Reading mutations in a minibinder against a TonB-like protein

The target is a TonB-like protein from Flavobacterium: MKKILLFLSLFLVQYAYTQTSESVKTENTKDVELLPSPENTSKVYNMGLVDTTPEYPGGMSEFYKFVSKNYRVPNVDKLKGKVIVSFIVDKDGSVYDVKVLRDVGFGTGNEAIRVFKLMPKWKPAIQNDKPVRCKYLLPISISTE

The starting minibinder is: SKRELELYENLEDFFEDLFKEFRELRSSGSGDAEEWIRELLFFREVFQQFFGDGDFEEFLRRFLAQ

All structures and binding effects described here are computed, and none has been measured.

Is a mutant carrying L18M and K20A in the binder's first helix and D55S in its third an improvement over the starting design? Yes, it is predicted to bind better. None of these positions holds a lasting contact before or after. The binder shifts, its Q49 reaching target K135 and its F50 leaving target S86, but no single mutation can take the credit. This mutant becomes the reference, the best design so far, on which further mutations are made.

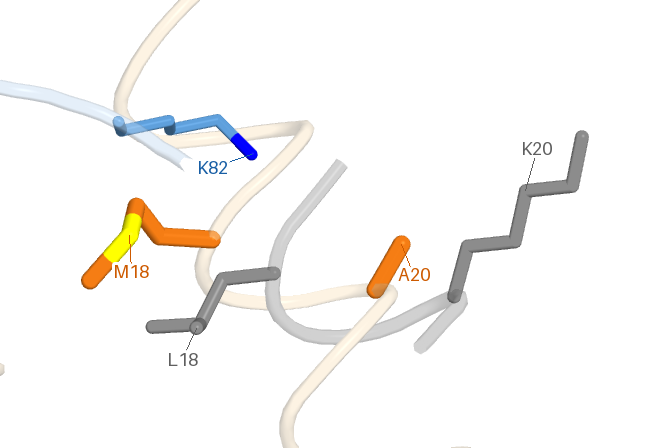
L18M and K20A with target K82, showing old side chains in gray, new ones in orange and target residues in blue. The close-ups each come from a single predicted structure, whose polar contacts are dashed; some don't hold up in repeat predictions, and the text doesn't count them.

Should we expect R44N, in the second helix, to boost binding? No, expect a decline. The arginine has no stable partner, and the asparagine only grazes target A16. Asparagine suits helices less well than arginine, which may matter, but the contacts give no clear explanation.

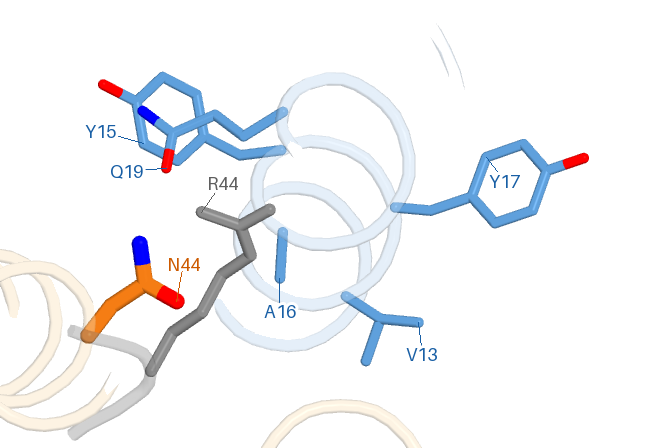
R44N with target V13, Y15, A16, Y17 and Q19.

Does F50E, further along that helix, compromise binding? Yes, binding is predicted to suffer. The phenylalanine rests against target M47, and its backbone hydrogen-bonds to that of target G48. With glutamate, the binder cannot be placed reliably, perhaps because a charge is costly to bury beside methionine.

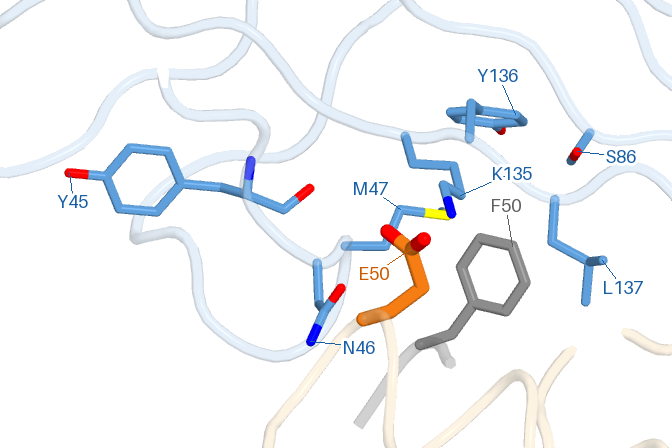
F50E laid onto the reference pose, with target N46, M47, S86, K135 and L137.

Is E9D, in the loop after the binder's strand, a stronger or weaker binder than the reference? Neither, it is predicted to be about on par. The shorter aspartate gives up the glutamate's packing and hydrogen bond with target Y64. Binder L5 now bonds to Y64 and binder L7 gains hydrophobic contacts, which may compensate. The reference keeps E9.

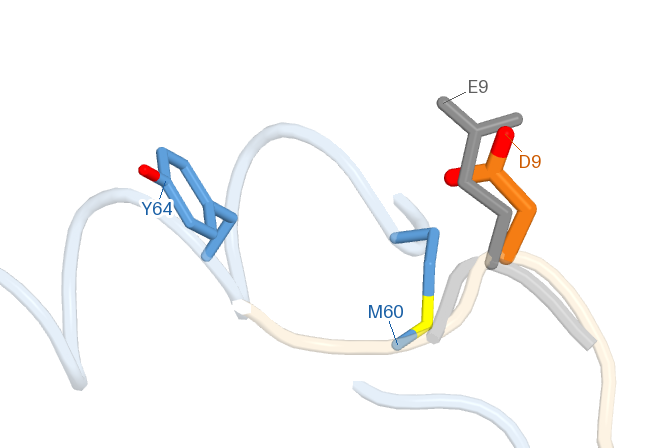
E9D with target M60 and Y64.

Where does F63V, in the binder's third helix, land relative to the reference? On par, by prediction. The pose moves, but neither side chain keeps hold of the target, so the ring seems dispensable for binding. The reference is unchanged.

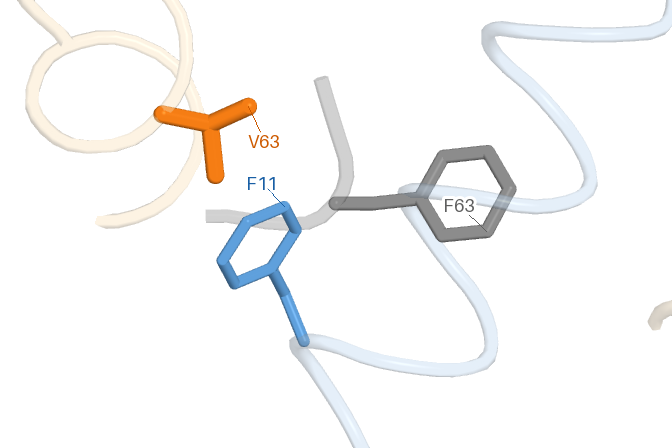
F63V with target F11, the old binder laid onto the new pose.

Is Y8R, in the loop after the strand, an improvement? No, it is predicted to be a large step backward. The tyrosine lies against target K82 and P139 and makes a backbone hydrogen bond to target Y64. With arginine, no dependable pose emerges. Losing a flat ring against proline while bringing a positive charge near lysine is a plausible cause.

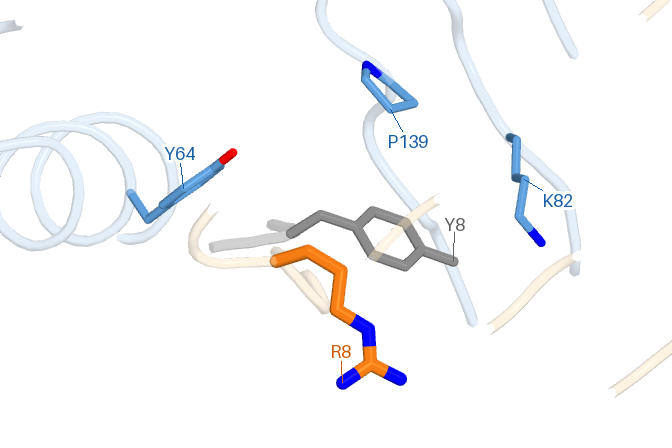
Y8R with target Y64, K82 and P139.

Should we expect S1N at the binder's tip, F14D in its first helix and L64N in its third to boost binding together? No, expect a steep decline. S1 and L64 only brush target E145 and L6, whereas F14 covers target K82, I84 and P139. The mutant has no trustworthy pose. Putting a charge on that largely nonpolar patch is the natural suspect, though F14D is not tested alone.

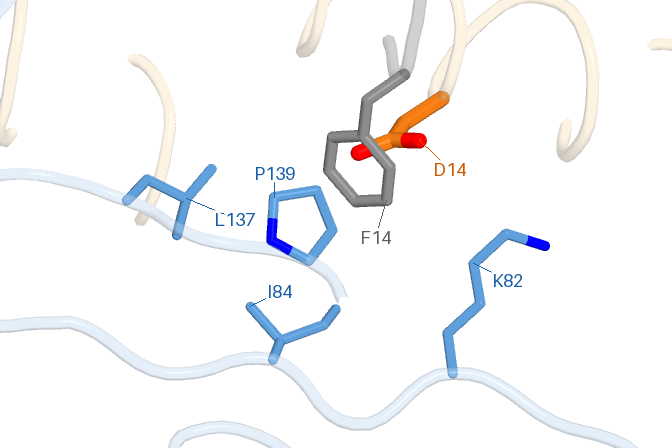
F14D laid onto the reference pose, with target K82, I84, L137 and P139.

Does combining L11M in the first helix with F50N in the second compromise binding? Yes, predicted binding falls. Binder L11 sits against target M47, L137 and P139, and F50 shares M47. The mutant's placement becomes uncertain. Disturbing both partners of M47 may be too much, but we cannot divide the blame.

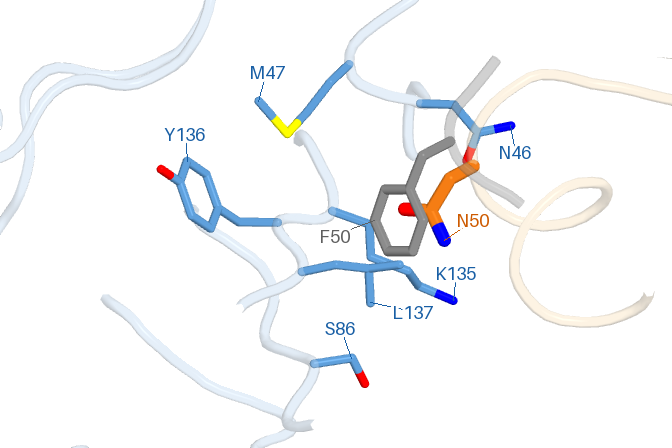
F50N with target N46, M47, S86, K135, Y136 and L137.

Is F50N paired with its neighbor Q49M a stronger or weaker binder? Neither, the prediction is about level with the reference. N50 loses target M47 but keeps the backbone bond to target G48 and adds another hydrogen bond there. M49 retains target K135 and reaches target L101. These gains may offset the lost ring, so position 50 can accept a neutral polar residue in this company. Neither mutation is kept.

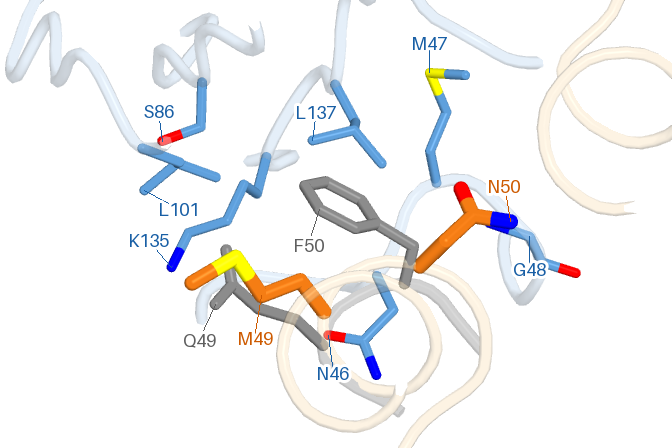
F50N and Q49M with target M47, G48, L101 and K135.

Where does F42M, in the second helix, land? Below the reference in predicted binding. The ring spans target I84 and R102, while methionine holds only R102. The binder shifts and its V46 takes over I84, apparently without making up for a broad, rigid side chain.

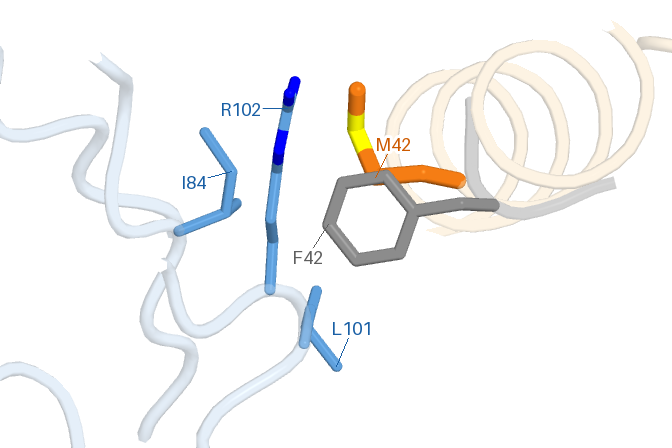
F42M with target I84, L101 and R102, the old binder laid onto the new pose.

Is F50V an improvement? Yes, the prediction favors it. Valine preserves the contact with target M47 and the backbone bond to G48, and adds target L137 as the pose adjusts. Set beside glutamate and asparagine, this suggests that the site prefers a compact nonpolar group and has no need of a ring. This mutant becomes the reference.

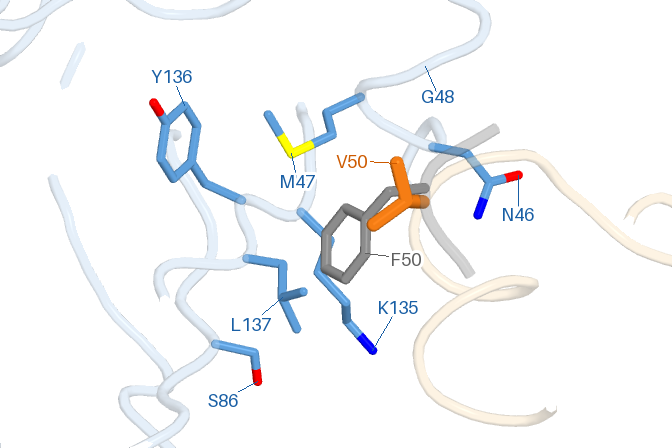
F50V with target M47, G48, S86, K135 and L137.

Should we expect E6R, in the binder's strand, to boost binding? Yes, a boost is predicted. Both residues make the same backbone hydrogen bond with target S141, so no new arginine contact explains it. The binder resettles: its Y8 leaves target K82 and hydrogen-bonds to S141, its L11 gains target L137, and its F14 loses target I84. The benefit may be indirect, and E6R joins the reference.

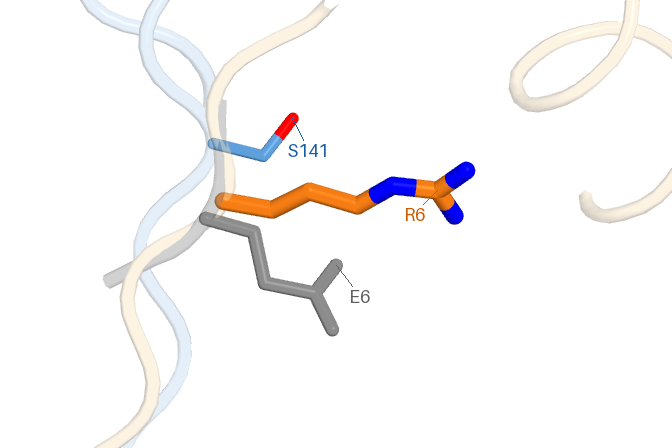
E6R with target S141.

Does E4I, in the same strand, compromise binding? No, predicted binding is intact, though no better. Either residue pairs with target S143 through the backbone, which presumably makes the side chain secondary. The reference keeps E4.

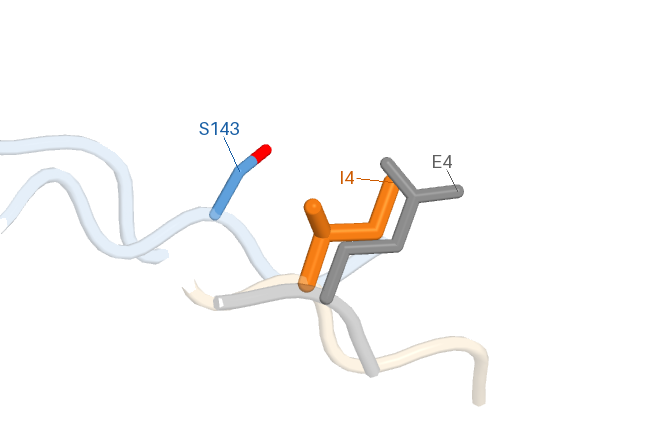
E4I with target S143.

Is a mutant with L5I in the strand and A20E in the first helix a stronger or weaker binder? Stronger, by prediction. Isoleucine keeps target V67 and Y71, trades I140 for V73, and loses a backbone hydrogen bond to Y64. Position 20 stays clear of the target. Branched isoleucine suits both a strand and this hydrophobic patch, but its effect cannot be separated from that of A20E. Both enter the reference.

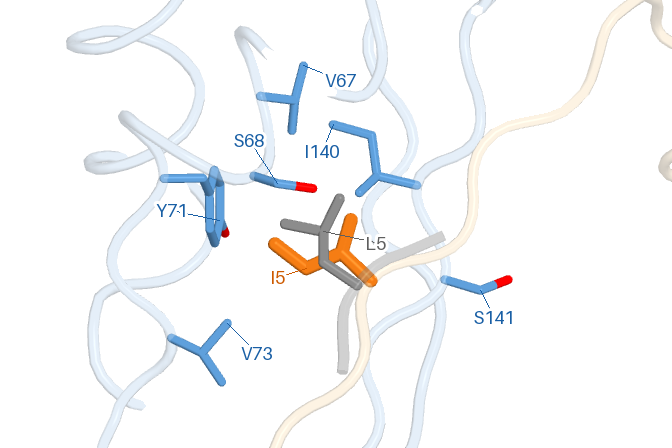
L5I with target V67, Y71, V73 and I140.

Where does Q49M land on its own? Below the current reference, as modelled. Glutamine just skims target L101, while methionine settles against it and makes a backbone hydrogen bond to target N46. However, the binder shifts, pulling its Y8 from target S141 toward K82 and P139, and its E9 off target M60. The local gain seems to be outweighed elsewhere.

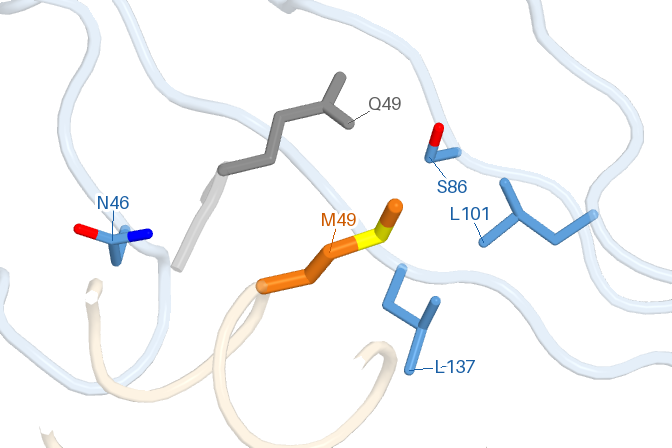
Q49M with target N46, S86, L101 and L137, the old binder laid onto the new pose.

Is F51Y in the second helix, with L64I and A65N in the third, an improvement? No, it is a predicted step backward. F51 nestles among target N46, M47, K135 and L137, whereas tyrosine meets only G48. Binder position 64 trades target F7 for L6, and position 65 has no partner either way. The added hydroxyl may fit poorly, but the mutations come together, and binder Y8 again leaves target S141.

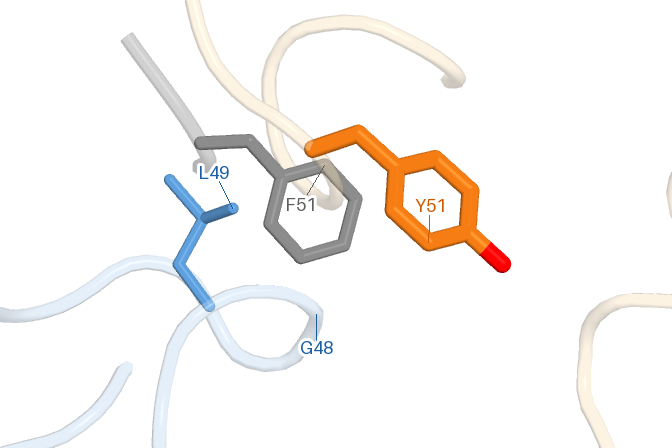
F51Y with target G48 and L49, the old binder laid onto the new pose.

Should we expect A33E, in the second helix, to boost binding? No, expect a decline. Neither residue has a lasting contact, yet the pose shifts. Binder Y8 loses its bond to target S141, E9 leaves target M60, and E21 loses its salt bridge to target K80. The shift resembles that of the previous two mutants, though the contacts do not reveal why A33E causes it.

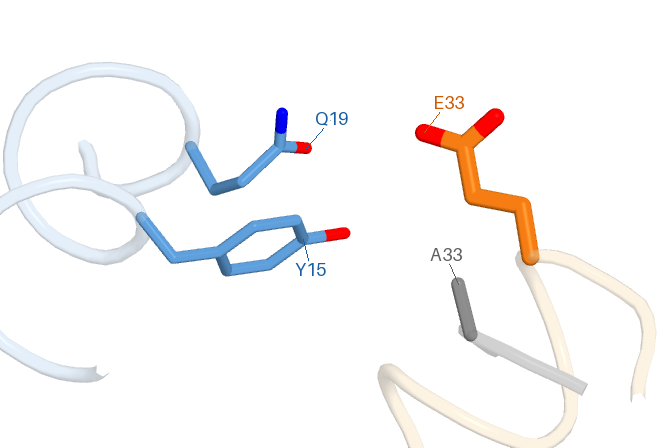
A33E with target Y15 and Q19, the old binder laid onto the new pose.

The best design overall is therefore the reference carrying L5I, E6R, L18M, K20E, F50V and D55S relative to the start. It is predicted to bind far better than the starting design, with a confidently modelled interface.

Its sequence is: SKREIRLYENLEDFFEDMFEEFRELRSSGSGDAEEWIRELLFFREVFQQVFGDGSFEEFLRRFLAQ

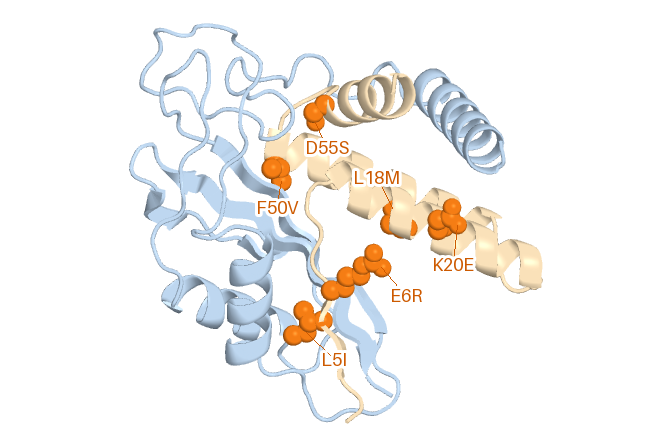
The final complex, with the target pale blue, the binder pale orange and side chains that differ from the start as orange spheres.

What does this target want, then? The predictions favor a binder strand whose positions 2, 4 and 6 pair through the backbone with target E145, S143 and S141. Side chains can vary at 4 and 6, with arginine preferred to glutamate at 6. Nonpolar I5 and L7 cover the patch around target V67, and tyrosine at 8 bonds to target S141.

On the helices, the predictions favor leucine at 11 and phenylalanine at 14 against target P139, phenylalanine at 42 against target R102, and valine at 50 with phenylalanine at 51 near target K135. Of these, only 42 and 50 are changed alone. Binder glutamates 21 and 39 form salt bridges with target K80, K82 and R102, though neither is tested.

The predictions argue against arginine at 8, methionine at 42, glutamate at 50 and probably aspartate at 14. They also warn against judging a mutation by its own contacts alone, since N44, M49 and E33 each lower predicted binding without giving up a contact of their own.